# A helical minibinder against a Pelagomonadales protein

The starting design is a 66-residue minibinder of two helices joined by a loop. Its target is an expressed protein from Pelagomonadales, possibly a single domain of it.

Target: MYHLDDDNRYIMVMGVGPEGSDGNYTSFAPFQIPIEYDYDVLDLKHIIQAQLGFDPDDINLRCAGDFRPDESKMGPIFGRWFKEGWHMQASVYPKGWKSALEKWREENSK

Starting binder: SSKLEKILSLIRAIIEEHIQIRRDFEKAFEKESPKMSDEQKKWFKDFFEQDKQEFKEFIRDALSLL

The binder's first helix runs from target Trp104, past Ser99 and Arg62, to the strands carrying Met14 and Ser27. Its second helix sets aromatic side chains against target Met12, Met14, Pro30 and Gln89. All structures and outcomes here come from a model, so they are plausible predictions that no measurement has checked.

## 1. Leu10Glu and Ala28Ser

Binder Leu10 rests against target Trp104, while Ala28 grazes target Gly15, Val16 and Ser27. One would expect this variant to bind far more weakly than the start. No reliable pose emerges. A carboxylate may be a poor partner for the indole face, though the serine could also contribute.

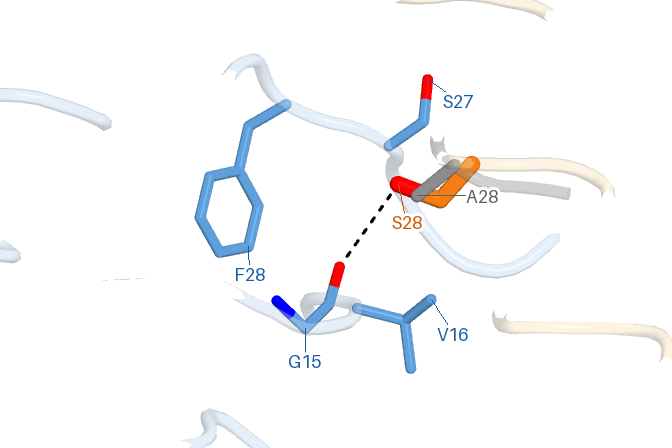
Ala28Ser near target Gly15, Val16, Ser27 and Phe28, with the old side chain gray, the new one orange and target residues blue. Here and below, any dashes link polar atoms that lie close in one sampled model; the text counts only contacts that most of the models share.

## 2. Glu17Asp and Trp43Asn

Binder Glu17 touches target Ser99, and Trp43 covers target Met12 and Pro30. The model predicts improved binding, and both substitutions are carried forward. Asp17 hydrogen-bonds to the backbone of target Ala100 and Leu101, while Asn43 makes no lasting contact. The shorter acid probably suits the exposed amides at the start of this target helix.

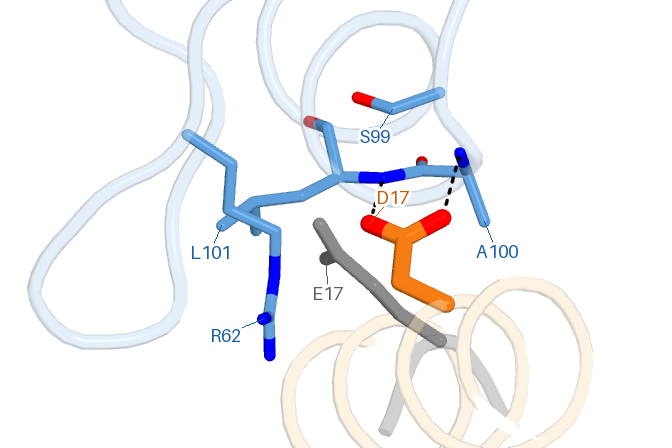
Glu17Asp beside target Arg62, Ser99, Ala100 and Leu101.

## 3. Ile21Tyr, Asp24Val and Asp51Trp

Binder Ile21 meets target Arg62 and Phe67, Asp24 hydrogen-bonds to target Tyr25 and Tyr93, and Asp51 forms a salt bridge with Arg62. Against the best design so far, the predicted outcome is a large loss, with no trustworthy pose. Removing both acids while adding bulk probably costs polar bonds and crowds the interface.

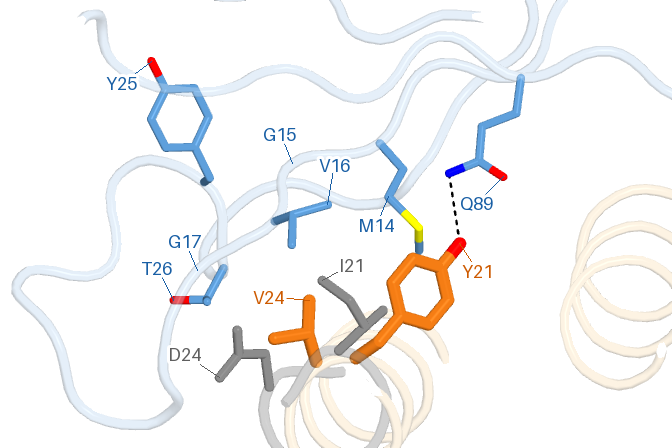
Ile21Tyr and Asp24Val with target Met14 through Gly17, Tyr25, Thr26 and Gln89.

## 4. His18Tyr, Lys27Arg and Glu54Gly

Binder His18 skims target Arg62, and Lys27 leans on target Tyr25. Glu54 touches target Ala64 and Trp86 and bonds to the Gly65 backbone. With these substitutions in place, predicted binding rises, and all are kept. The new residues hardly touch the target, but binder Ala13 gains contact with target Leu101, and Asp17 with Leu101 and Phe67. Perhaps removing the glutamate lets the helices settle closer.

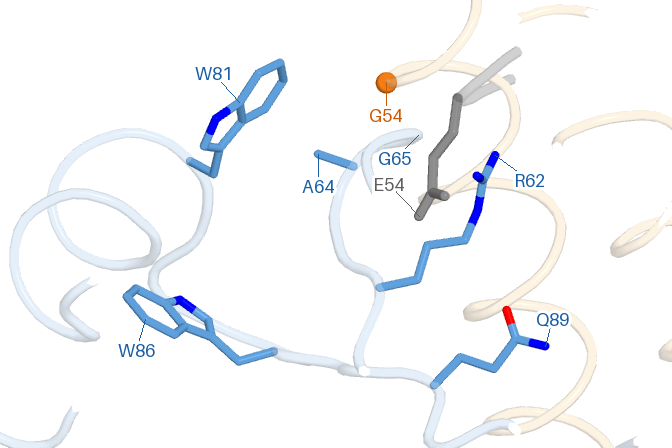
Glu54Gly near target Arg62, Ala64, Gly65, Trp81, Trp86 and Gln89.

## 5. Met36Tyr and Phe47Ala

Binder Met36 now has no stable partner, and Phe47 lies against target Met14 and His87. Under these substitutions, modelled binding is essentially unaffected, so neither is kept. Tyr36 reaches target Ala29 and Pro30, while Ala47 loses Met14 but bonds through its backbone to target Gln89. Gains and losses may cancel.

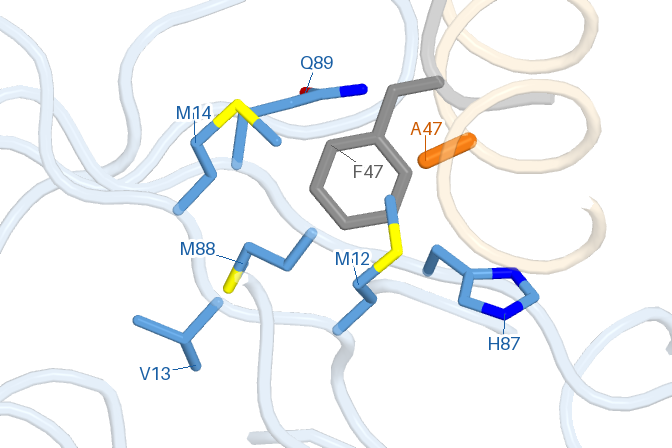
Phe47Ala facing target Met12 through Met14 and His87 through Gln89.

## 6. Phe25Ile, Glu32Asp and Phe47Ala

Binder Phe25 covers target Met14, Val16 and Gln89, Glu32 hydrogen-bonds to target Ser27, and Phe47 touches Met14 and His87. This is probably a much worse binder, and the model cannot place it with confidence. Shrinking both rings around target Met14 might be responsible, but there are no contacts to confirm it.

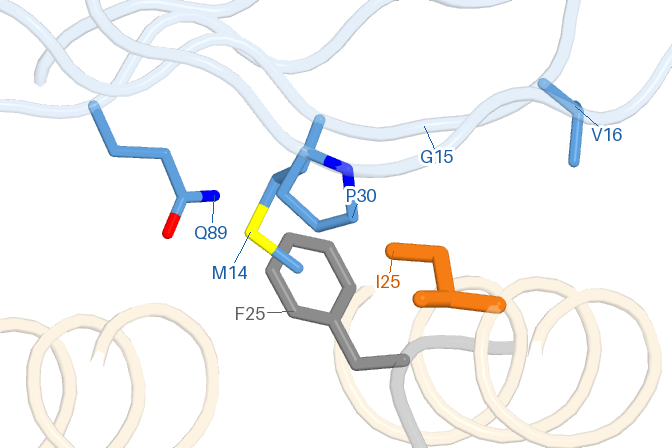
Phe25Ile over target Met14, Gly15, Val16, Pro30 and Gln89.

## 7. Glu32His, Phe44Tyr and Gly54Ser

Binder Glu32 bonds to target Ser27, Phe44 touches target Met14, and Gly54 lies loosely beside target Ala64. The variant should bind about as tightly as the best design so far, which stands. His32 preserves the hydrogen bond, Tyr44 adds target Pro30, and Ser54 meets Ala64, although binder Asp17 loses some contact. Target Ser27 seems to need a polar partner more than a charge.

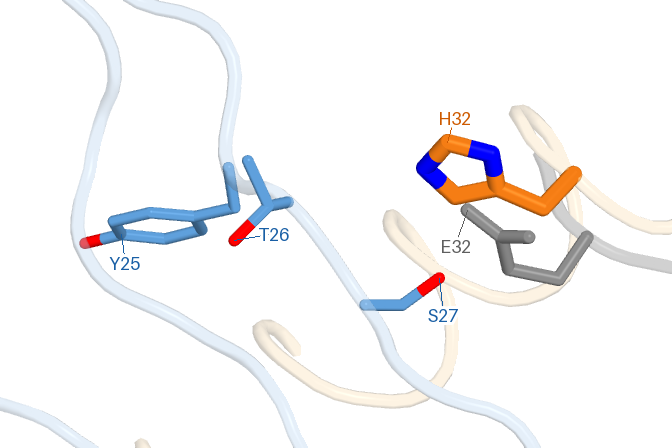
Glu32His beside target Tyr25, Thr26 and Ser27.

## 8. Gln20Lys, Asp24Glu and Gln50Ala

Binder Gln20 brushes target Trp97, Asp24 bonds to target Tyr93, and Gln50 bonds to target His87 and the Gly85 backbone. The model reports impaired binding. Lys20 finds target Tyr25 and Trp97, and Glu24 keeps Tyr93, but Ala50 holds nothing. Losing the glutamine's hydrogen bonds is a likely cost.

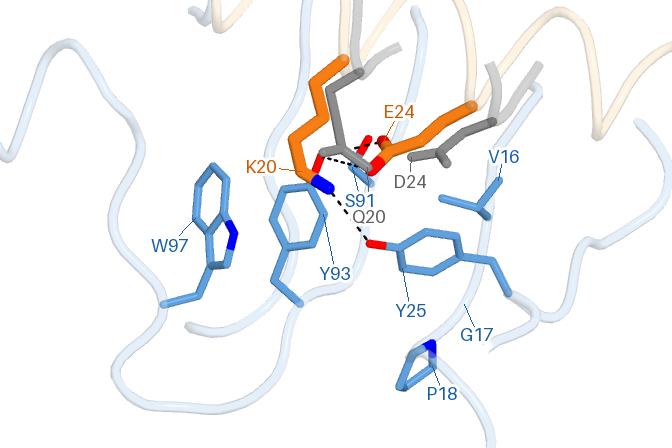
Asp24Glu and Gln20Lys among target Val16, Pro18, Tyr25, Tyr93 and Trp97.

## 9. Ile21Tyr, Arg27Asn and Gly54Ala

Binder Ile21 nestles among target Arg62, Phe67 and Gln89, while Arg27 grazes target Tyr25 and Gly54 grazes target Ala64. The computed outcome is a loss. Tyr21 retains only Arg62, the other new residues make no stable contact, and binder Ala13 and Asp17 leave target Leu101. The ring may be too large for this site.

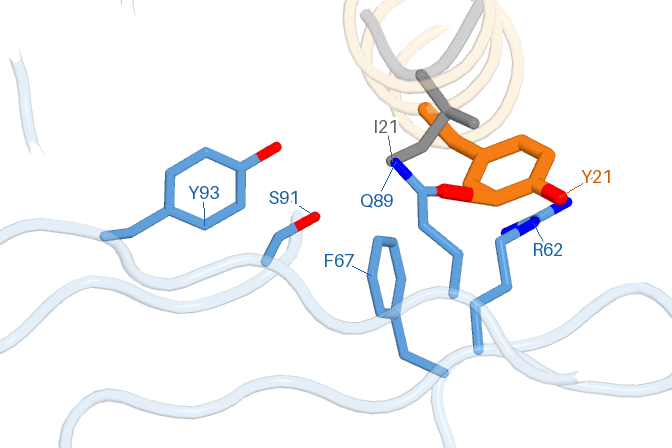
Ile21Tyr near target Arg62, Phe67, Gln89, Ser91 and Tyr93.

## 10. Ala13Val, Asp17Ile and Phe47Glu

Binder Ala13 sits against target Ala100 and Leu101, Asp17 bonds to their backbone, and Phe47 meets target Met14 and His87. With these changes, predicted binding falls sharply, and no dependable pose remains. Isoleucine cannot accept the aspartate's hydrogen bonds, though a crowding valine or a charge beside Met14 could also be to blame.

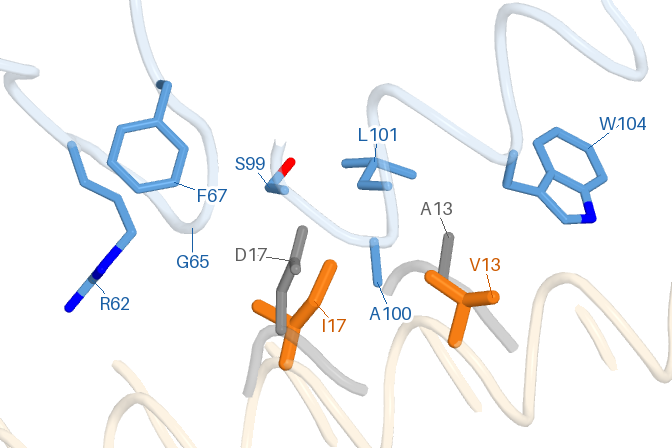
Asp17Ile and Ala13Val facing target Phe67, Ser99, Ala100, Leu101 and Trp104.

## 11. Glu32Asp, Met36Tyr and Phe58Lys

Binder Glu32 bonds to target Ser27, Met36 is unengaged, and Phe58 touches target Asp66 and Leu101. Modelled binding is better, and all three substitutions are carried forward. Asp32 bonds to both the side chain and backbone of Ser27, which Tyr36 also hydrogen-bonds. Lys58 forms a salt bridge with Asp66, despite the like charge of target Arg105 nearby. Better polar pairing probably explains the gain, though the credit cannot be divided.

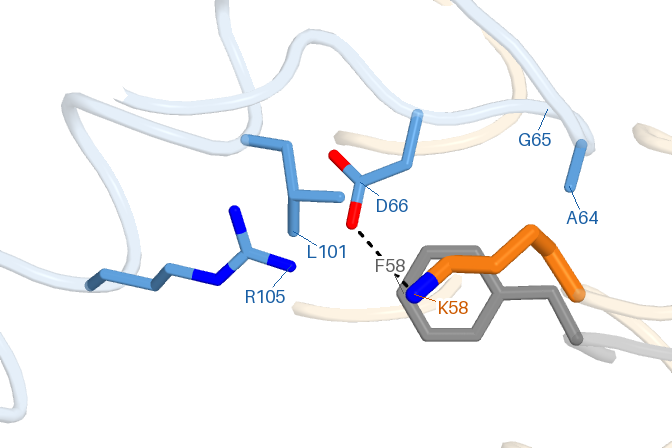
Phe58Lys beside target Ala64, Gly65, Asp66, Leu101 and Arg105.

## 12. Leu10Asp, Arg27Lys and Gln40Ile

Binder Leu10 rests on target Trp104, Arg27 skims target Asn24, and Gln40 touches target Pro30. The result is probably a far worse binder. Asp10 bonds to Trp104 and pairs with target Arg105, Lys27 bonds to Asn24, and Ile40 keeps Pro30. However, binder Lys6 and Ser9 lose their hold on Trp104. As in the first variant, an acid seems a poor replacement for this leucine.

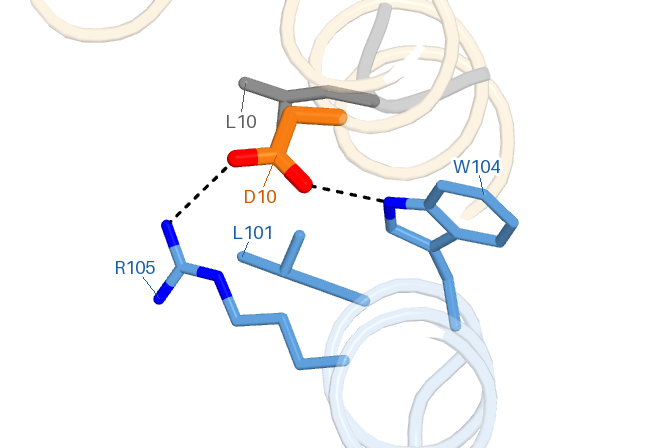
Leu10Asp with target Leu101, Trp104 and Arg105.

## 13. Ile21Leu and Lys35Pro

Binder Ile21 contacts target Arg62, Phe67 and Tyr93, while Lys35 has no regular partner. One would expect weaker binding from this pair. Leu21 keeps only Arg62, and Pro35 stays clear of the target. Isoleucine's branching may fit better, or proline may distort the end of the binder's first helix.

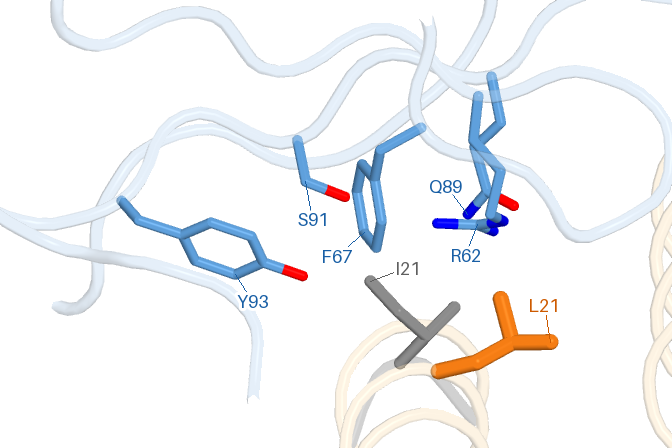
Ile21Leu near target Arg62, Phe67, Gln89, Ser91 and Tyr93.

## 14. Phe25Ile, Tyr36His and Phe47Ala

Binder Phe25 covers target Met14 through Val16 and Gln89, Tyr36 bonds to target Ser27, and Phe47 meets target Met14, His87 and Gln89. The model gives roughly unaltered binding, and nothing is kept. Ile25 retains the same partners, Ala47 keeps Met14 and His87, and His36 disengages. Losing both rings is therefore tolerable here, and the contacts do not explain why variant 6 fared so differently.

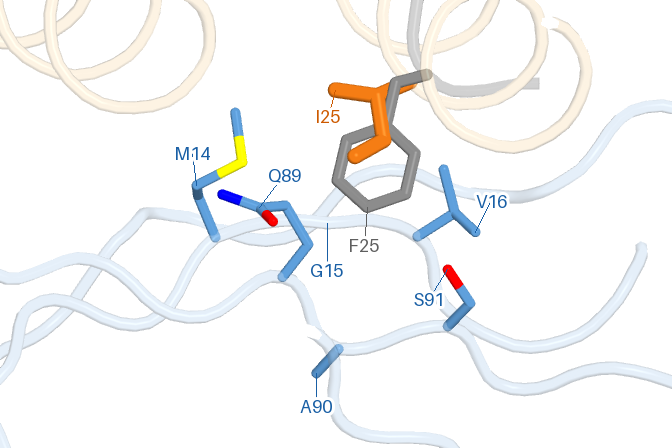
Phe25Ile over target Met14 through Val16 and Gln89 through Ser91.

## 15. Leu10Lys, Asp17Glu and Ala28Gln

Binder Leu10 touches target Trp104, Asp17 bonds to the backbone of target Ala100 and Leu101, and Ala28 meets target Thr26 and Ser27. The predicted outcome is a loss. Lys10 still lies along Trp104, and Gln28 bonds to the target's Gly15 backbone. Glu17 gives up its backbone bonds for target Arg62 and Ser99, probably a poor trade given variant 2.

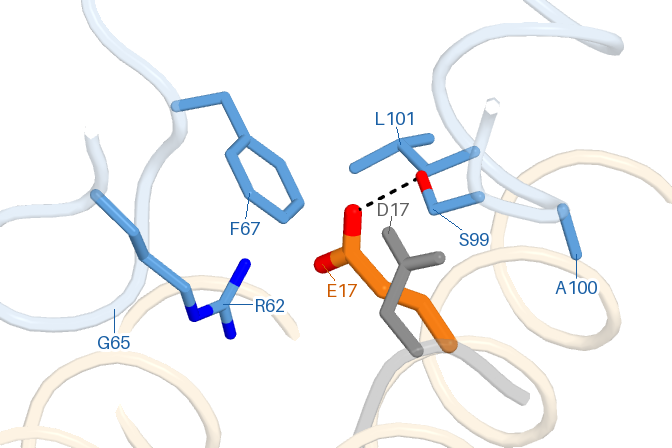
Asp17Glu among target Arg62, Phe67, Ser99, Ala100 and Leu101.

## 16. Asp24Leu, Ala28Ser and Asp32Ser

Binder Asp24 bonds to target Tyr93, Ala28 touches target Thr26 and Ser27, and Asp32 bonds to Ser27. With these substitutions, computed binding falls. Leu24 lies against Tyr93 and target Trp97 without a hydrogen bond, and both serines make only glancing contact. The lost polar anchors are the likely cause.

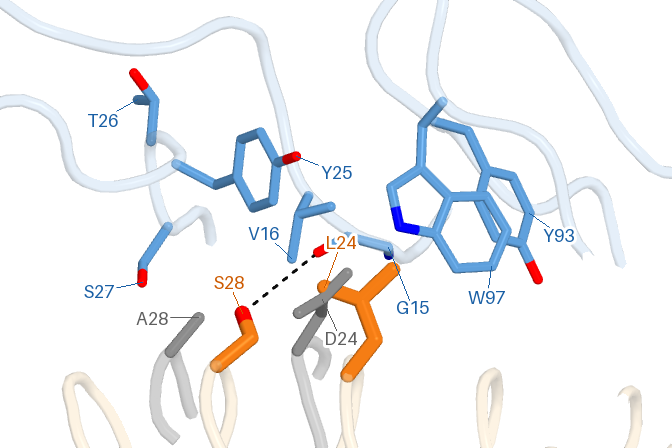
Asp24Leu and Ala28Ser near target Gly15, Val16, Tyr25 through Ser27, Tyr93 and Trp97.

## 17. Ser9Arg, Phe25Ser and Gly54Leu

Binder Ser9 bonds to target Trp104, Phe25 covers target Met14 through Val16 and Gln89, and Gly54 skims target Ala64 and Gly65. Predicted binding is far worse, and the binder shifts. Arg9 and Ser25 scarcely reach the target, and Leu54 finds no partner. Serine probably leaves bare a patch that phenylalanine or isoleucine can cover, though the other substitutions may share the blame.

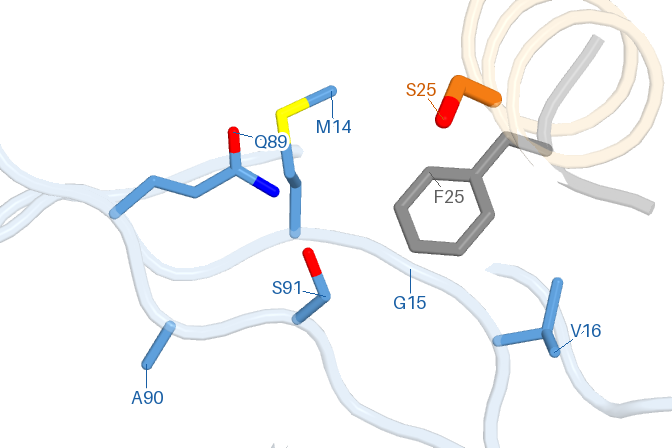
Phe25Ser over target Met14 through Val16 and Gln89 through Ser91.

## What the target wants

The best design overall is variant 11, which carries Glu17Asp, His18Tyr, Lys27Arg, Glu32Asp, Met36Tyr, Trp43Asn, Glu54Gly and Phe58Lys. It is predicted to bind far better than the start, with a confidently modelled interface.

Final binder: SSKLEKILSLIRAIIEDYIQIRRDFERAFEKDSPKYSDEQKKNFKDFFEQDKQGFKEKIRDALSLL

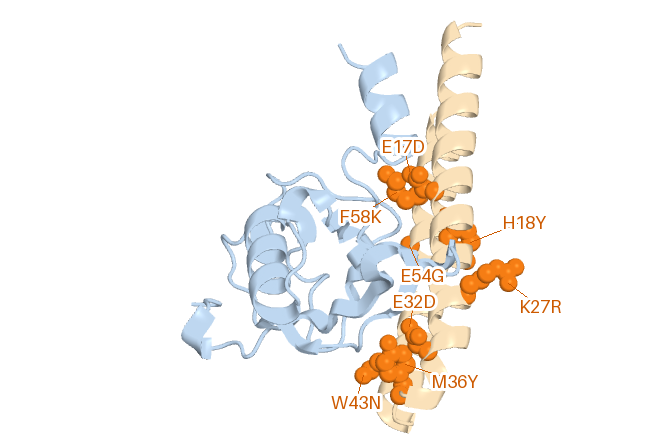
The final complex, with the target pale blue, the binder pale orange and side chains that differ from the start as orange spheres.

Since substitutions always came in groups, preferences at single positions are inferences. The predictions favor nonpolar contact along the binder's first helix: Leu10 against target Trp104, a small Ala13 against target Ala100 and Leu101, Ile21 against target Arg62 and Phe67, and phenylalanine or isoleucine at 25 over target Met14.

They also favor short acids as anchors, with binder Asp17 at the backbone of target Ala100 and Leu101, Asp24 at target Tyr93, and Asp32 at target Ser27. On the second helix, binder Gln50 pairs with target His87, Asp51 with Arg62, and Lys58 with Asp66. Binder positions 36, 43 and 47 appear more forgiving.

The predictions argue against charge at binder position 10, a longer or nonpolar side chain at 17, tyrosine or leucine at 21, serine at 25, and replacing Asp24 or Ala28. Position 54 appears best left small.